Reshaping a nanobody against a Rho-binding antiterminator

The nanobody studied here covers one face of a helix and the edge of a nearby strand on its target, the Rho-binding antiterminator from Piscirickettsiaceae. The helix presents a leucine and a methionine among polar and charged neighbours, while the strand offers backbone groups for hydrogen bonding. All structures and changes in binding described here are computational predictions, not experimental observations.

Target sequence: MPIACDLYSQLELAAMRGQTVELYANNDLRYRGPISTLATEKGKEYLVTPEQQKIPLEEIDRIETLN

Starting nanobody: QVQLQESGGGLEQAGDSLRLSCAASGLTFSSGAMGWFRQAPGKEREFVAYINSDGSITYYTNSVKGRFTISRDNAKNTVYLQMNSLKPEDTAVYYCARLAYEYDGGDSYLKRYWGQGTQVTVSS

Computed backbone of the complex, before any changes:
């Protein structure tokens, strides 16, 4: 499932603000940390971490921003 | 080479209104999310307002809700901040920010751009 537009906008805002985020899929924490960038590769959306890990956004249904 | 130019800052009295503008220019140009941030002396830069690429989603920090309105004109590649009912606590340098997606072989990556700032001073 593609990430909802309002959740993606929350990620864009978190990236502007330099915030740490928590990404959830069905209440399962999939990532907690900063955002290096947001990417689309081969039609799929990712959060890219400072360690260059790609966290798929396709399954994410809830986001929390910290600080 | 994206460049952001803020304008419209100035000295106002409490209760007055002011409209800030931020125009973007560059070699390659895409419509992305835009925002306003501000920094008062001795404080960290803080978020003020966000607007997504087509204007359908906006966010505001709580202290400006009901007083400030962010808007955009995509034909002019410009974002605005209408500031009504100004308070001395709104005194700050206001920065516009833009997100743009850079494309590489069909893939895209988010980049962040900042303006140089425009001073807003509100006296009581």
């Amino acid at each position: 499932m593609p990430i909802a537009c309002d959740l993606y906008s929350q990620l864009e805002l978190a990236a502007m603000r330099g915030q740490t985020v928590e990404l959830y899929a069905n209440n399962d924490l999939r990532y907690r940390g900063p955002i290096s960038t947001l990417a689309t590769e081969k039609g799929k959306e990712y959060l890219v971490t400072p360690e260059q890990q790609k966290i798929p956004l396709e399954e994410i249904d809830r986001i929390e921003t910290l600080n | 080479q994206v460049q952001l130019q803020e304008s419209g800052g100035g000295l106002e009295q409490a209760g007055d209104s002011l409209r800030l503008s931020c125009a973007a220019s560059g070699l390659t140009f895409s419509s992305g999310a835009m925002g306003w941030f501000r920094q008062a002396p001795g404080k960290e830069r803080e978020f003020v307002a966000y607007i997504n690429s087509d204007g359908s989603i906006t966010y505001y920090t709580n202290s400006v809700k009901g007083r400030f309105t962010i808007s955009r004109d995509n034909a002019k590649n410009t974002v605005y901040l209408q500031m009504n009912s100004l308070k001395p606590e709104d005194t700050a340098v206001y920065y516009c920010a833009r997100l743009a997606y850079e494309y590489d072989g069909g893939d895209s990556y988010l980049k962040r751009y900042w303006g140089q700032g425009t001073q807003v001073t509100v006296s009581s």

Residues are numbered sequentially along each chain, not by an antibody scheme. Every swap is in the binder, and each variant is built from and compared with the best design so far, called the incumbent.

1. What does G35M+L99H+Y101N do, given that Gly35 grazes target Met16, Leu99 rests on target Glu12 and Met16, and Tyr101 hydrogen-bonds to target Tyr8 and Glu12? The variant comes out far behind in the prediction. It cannot be placed reliably on the target, so contacts cannot say which swap is responsible.

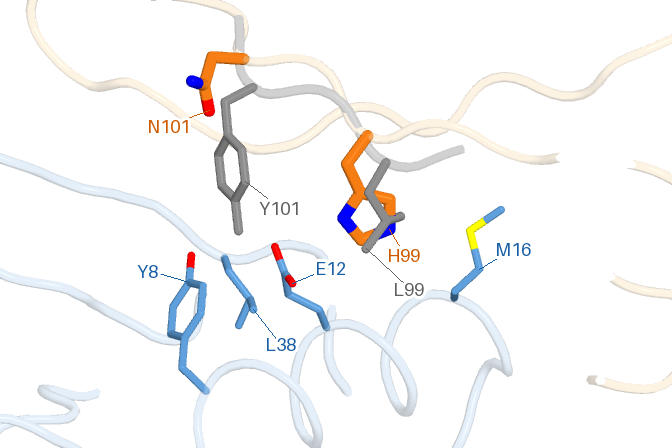
L99H+Y101N beside target Tyr8, Glu12, Met16 and Leu38, with old side chains gray, new ones orange and target residues blue. These views use one predicted model apiece and draw its polar contacts as dashes; the text goes by what most predictions agree on, which may be fewer bonds.

2. Arg112 in CDR3 hydrogen-bonds to the backbone of target Ala15, so how does R112L fare? It is predicted to improve binding and becomes the incumbent. Leu112 lies against target Met16, and covering that greasy side chain is probably worth more than the hydrogen bond it replaces.

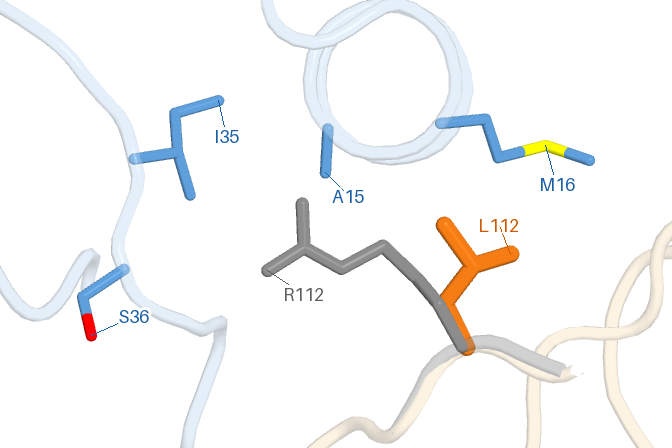
R112L near target Ala15, Met16, Ile35 and Ser36.

3. Tyr59 in CDR2 bonds to the backbone of target Asp6 and covers its neighbours Ser9, Gln10 and Leu13, while binder Leu99 meets target Glu12 and Met16. What follows from Y59N+L99F? The variant ranks far lower. Asn59 reaches only Leu13, Phe99 keeps leucine's partners, and binder Tyr101 loses its bond to Glu12. Lost helix coverage is a likely cause, though crowding by phenylalanine may contribute.

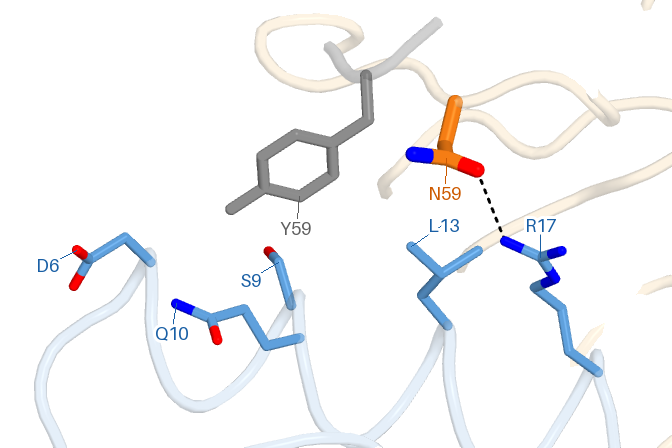
Y59N with target Asp6, Ser9, Gln10, Leu13 and Arg17.

4. How does I57A+Y59H compare, when Ile57 in CDR2 touches target Cys5, Asp6 and Ser9, and Tyr59 spans the helix from Asp6 to Leu13? It scores below the incumbent. Ala57 makes no lasting contact, His59 retains only Leu13, and binder Tyr50 lets go of Ser9. The smaller side chains seem to leave the start of the helix uncovered.

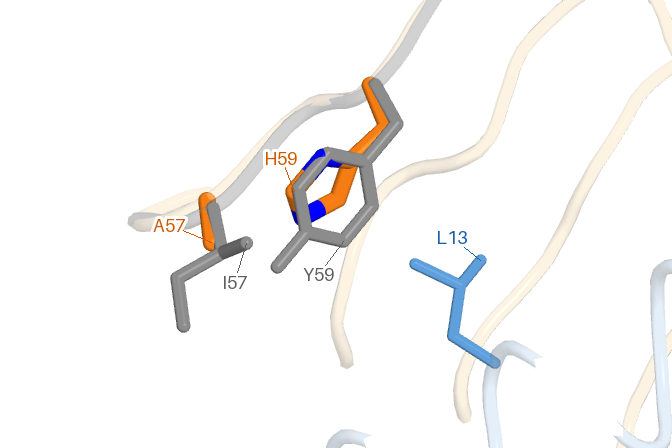
I57A+Y59H near target Leu13, with the old binder laid onto the new pose.

5. Ser31 in CDR1 has no stable contact with the target, so what comes of S31T? The two designs rank about level, and the incumbent stays. Thr31 also finds no partner, which presumably leaves its extra methyl group little to affect.

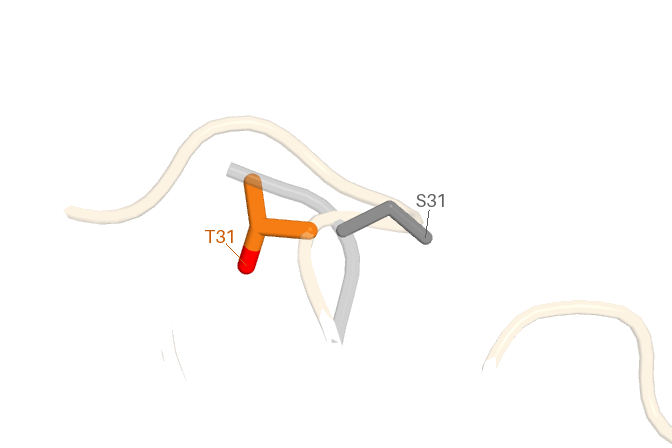
S31T, with no target residue close enough to draw.

6. Ile57 sits against target Cys5, Asp6 and Ser9, and Ser108 in CDR3 pairs backbone to backbone with target Thr40. What does I57M+S108T bring? The variant is expected to be a weaker binder. Met57 misses Cys5, and although Thr108 keeps the pairing, binder Tyr109 no longer leans on target Glu41. Either swap could be loosening the fit.

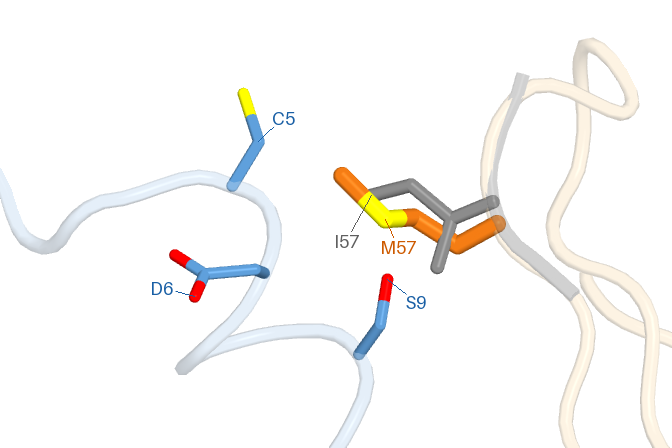
I57M beside target Cys5, Asp6 and Ser9.

7. In CDR3, Tyr109 touches target Ala39 and bonds to target Glu41, while Leu110 rests on target Leu38 and uses its backbone to bond with target Thr37 and Leu38. Where does Y109R+L110E land? It comes out ahead in the prediction, and both swaps carry forward. Arg109 lies on target Val48 and hydrogen-bonds to target Gln52. Glu110 keeps the backbone bonds and bonds to target Tyr8, as binder Tyr101 loses its bonds to Tyr8 and target Glu12. The new contacts apparently outweigh the placement of Glu110 near the like-charged Glu12, but neither swap is tested alone.

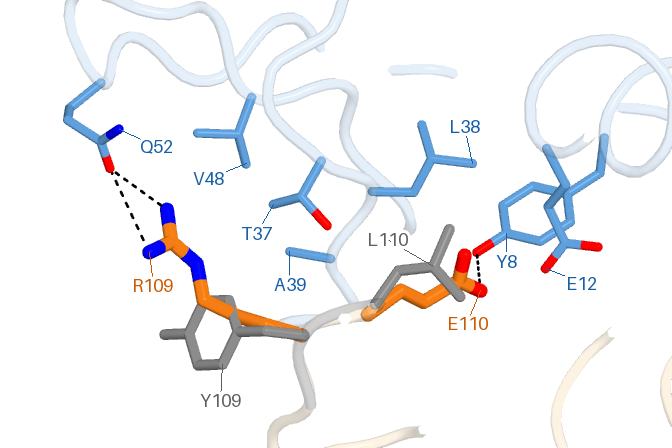
Y109R+L110E among target Tyr8, Glu12, Leu38, Val48 and Gln52.

8. Tyr50 in CDR2 hydrogen-bonds to target Ser9 and Glu12 and covers target Leu13 and Met16, the last shared with binder Leu112. What is the effect of Y50S+L112V? It is predicted to impair binding greatly. Ser50 only brushes Leu13 and Met16, and Val112 hardly reaches Met16. Shortening both side chains probably exposes the helix's nonpolar patch.

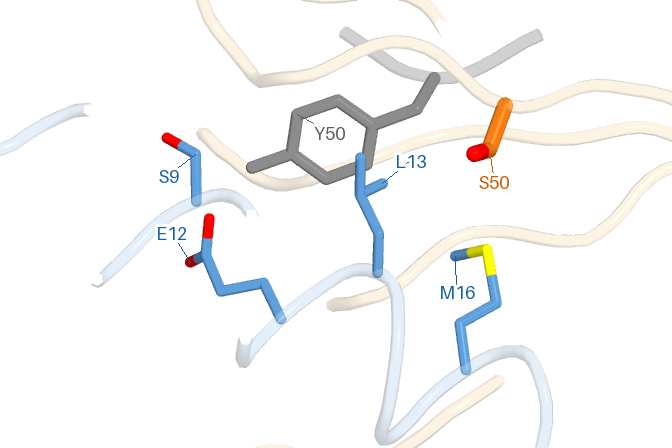
Y50S facing target Ser9, Glu12, Leu13 and Met16.

9. What about G35P+Y50F, where Gly35 in CDR1 skims target Met16 and Tyr50 bonds to target Ser9 and Glu12? This variant scores far below the incumbent. Pro35 presses on Met16, while Phe50 keeps most ring contacts but neither hydrogen bond, and binder Ile57 slips off target Cys5 and Ser9. The missing hydroxyl may matter, as may proline's constraint on the binder's backbone.

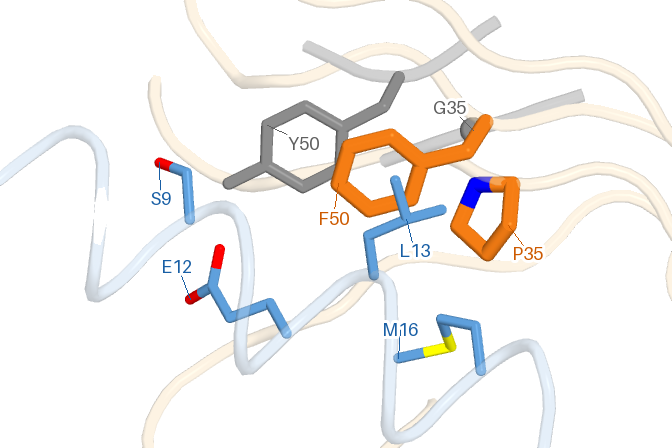
G35P+Y50F with target Ser9, Glu12, Leu13 and Met16.

10. Tyr50 bonds to target Ser9 and Glu12, Arg109 meets target Val48 and Gln52, and Leu112 covers target Met16. How does Y50F+R109N+L112G do? It ranks lower. Phe50 lacks the hydrogen bonds, Asn109 and Gly112 hold no steady contact, and the binder shifts on the target. The cost is plausibly spread over these sites.

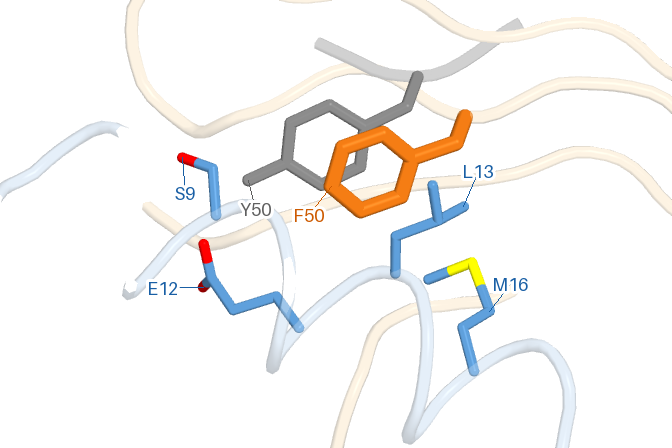
Y50F against target Ser9, Glu12, Leu13 and Met16.

11. Ala97, at the base of CDR3, has no regular partner on the target, so what does A97R change? The variant falls far behind in the prediction. Arg97 touches target Met16 and bonds to its backbone, while binder Arg109 leaves target Val48. These contacts do not explain so large a drop, but a bulky, charged side chain may be costly to bury here.

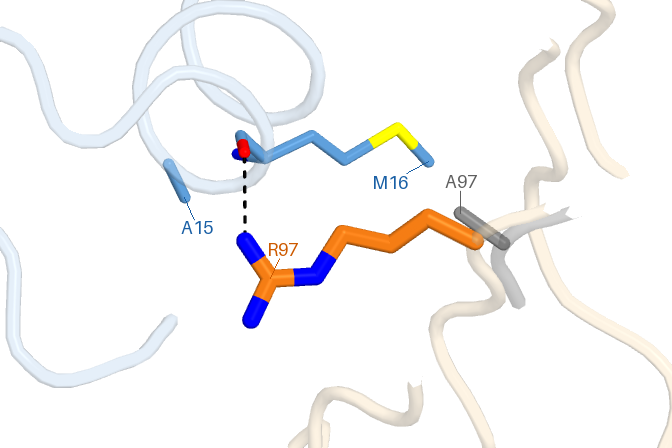
A97R next to target Ala15 and Met16.

12. Ala100 and Gly106 in CDR3 make no lasting target contact, and the Glu110 side chain bonds to target Tyr8 close to target Glu12. How does A100G+G106D+E110L turn out? It is expected to bind more weakly. Leu110 regains target Leu38 and binder Tyr101 bonds again to Tyr8 and Glu12, but binder Arg109 loses target Val48 and Gln52. Gly100 and Asp106 find no partner. Asp106 may add unwelcome charge, since binder Asp107 already lies near target Glu41.

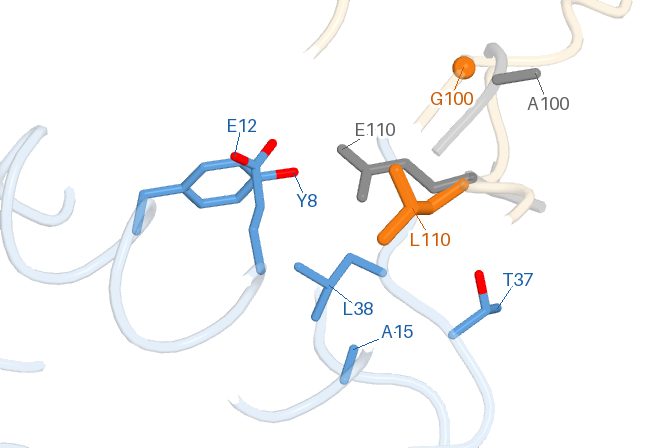
A100G+E110L near target Tyr8, Glu12, Ala15, Thr37 and Leu38.

13. Tyr50 and Leu99 both lie against target Glu12 and Met16, so what happens with Y50K+L99H? The variant ranks far lower. No dependable pose emerges. Although lysine could in principle pair with Glu12, polar replacements probably suit the surface around Met16 poorly.

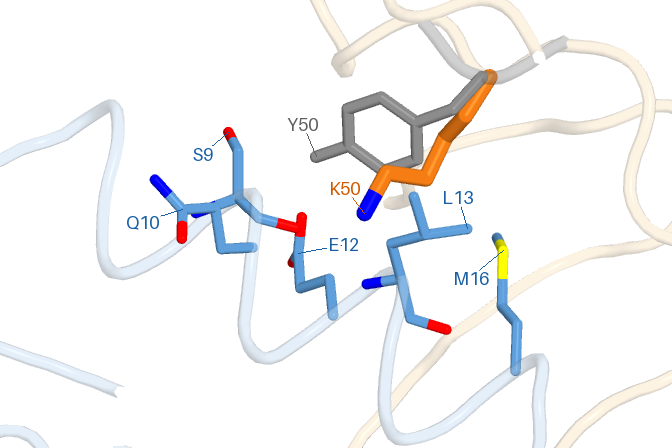
Y50K by target Ser9, Glu12, Leu13 and Met16, with the variant laid onto the earlier design's pose.

14. In the incumbent, Ala100 has no steady partner, Tyr101 only grazes target Glu12, and Glu110 sits near that same acid while bonding to target Tyr8. What results from A100G+Y101P+E110L? It scores above the incumbent and takes its place. Leu110 rests on target Leu38 with its backbone bonds intact, while Gly100 and Pro101 make no stable contact. Relief of charge repulsion and a reshaped loop may both help. Variant 12 shares A100G+E110L, so the difference lies in adding Y101P, omitting G106D, or both.

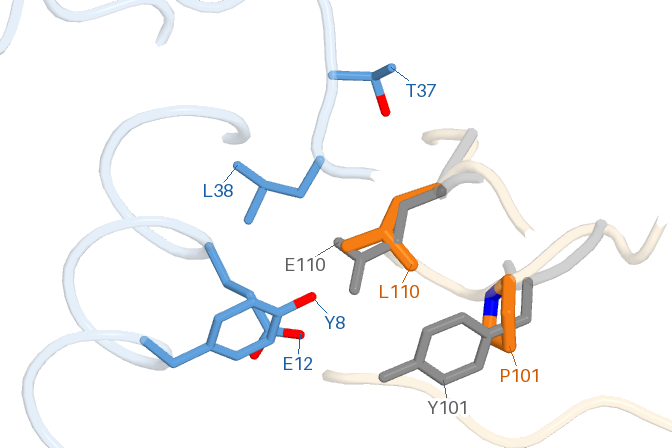
Y101P+E110L with target Tyr8, Glu12, Thr37 and Leu38.

15. Leu99 touches target Glu12 and Met16, and Leu112 also meets Met16, so how does L99Q+L112I perform? It is predicted to impair binding severely. Both new residues keep the same partners, so the contacts leave the result unexplained. A polar amide beside methionine, or isoleucine's different branching, could be responsible.

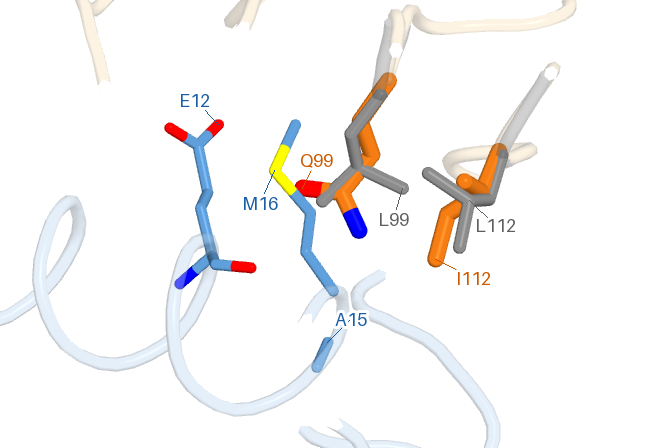
L99Q+L112I around target Glu12, Ala15 and Met16.

16. With Gly35 scarcely reaching target Met16 and Ile57 set against target Cys5, Asp6 and Ser9, where does G35I+I57L rank? It comes out far behind in the prediction. Ile35 contacts Met16 and Leu57 loses Ser9. Binder Tyr50 also stops packing against target Glu12 and Met16, and binder Phe37 leaves target Arg17, suggesting that bulk at position 35 displaces its neighbours.

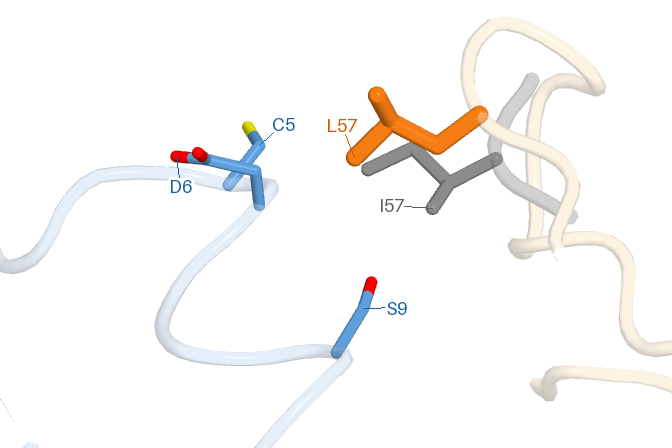
I57L beside target Cys5, Asp6 and Ser9.

17. Asn52 in CDR2 lightly brushes target Ser9, so what does N52G do? Predicted binding is essentially unchanged, and the incumbent is kept. Gly52 has no steady contact, which suggests that the light touch contributes little.

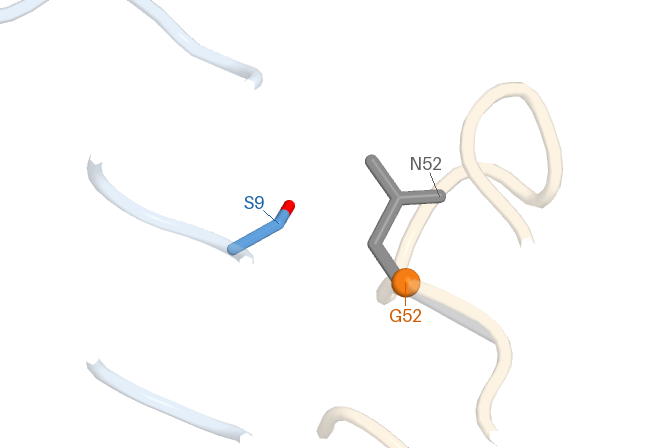
N52G near target Ser9.

The best design overall is variant 14, which is expected to be a far stronger binder than the starting nanobody and has a confidently predicted interface. It carries A100G+Y101P+Y109R+R112L, with position 110 back at its original leucine.

Final nanobody: QVQLQESGGGLEQAGDSLRLSCAASGLTFSSGAMGWFRQAPGKEREFVAYINSDGSITYYTNSVKGRFTISRDNAKNTVYLQMNSLKPEDTAVYYCARLGPEYDGGDSRLKLYWGQGTQVTVSS

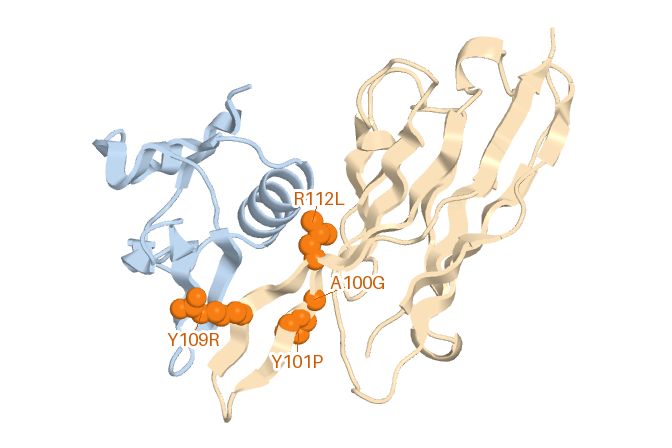
The final complex, with the target pale blue, the binder pale orange and the side chains that differ from the start as orange spheres.

On this target, the predictions favor nonpolar cover for Leu13 and Met16 of the helix. The binder supplies it with the framework rings Phe37 and Phe47, tyrosines at 50 and 59, and leucines at 99 and 112. The tyrosines also serve the polar rim: Tyr50 bonds to target Ser9 and Glu12, and Tyr59 to the backbone of target Asp6. Binder Ile57 covers the start of the helix.

Along the target's strand, the favored arrangement has backbone hydrogen bonds from binder Ser108 and Leu110, a leucine side chain on target Leu38, and the long Arg109 reaching target Thr37, Val48 and Gln52. Among the gains, only R112L is isolated, so the other preferences rest on combined swaps.

The predictions argue against arginine at binder position 97, and against variants that enlarge Gly35, replace Ile57 or Leu99, or give up either helix-facing tyrosine. An added contact is not enough by itself: every variant that presses on target Met16 from binder position 35 or 97 ranks far lower.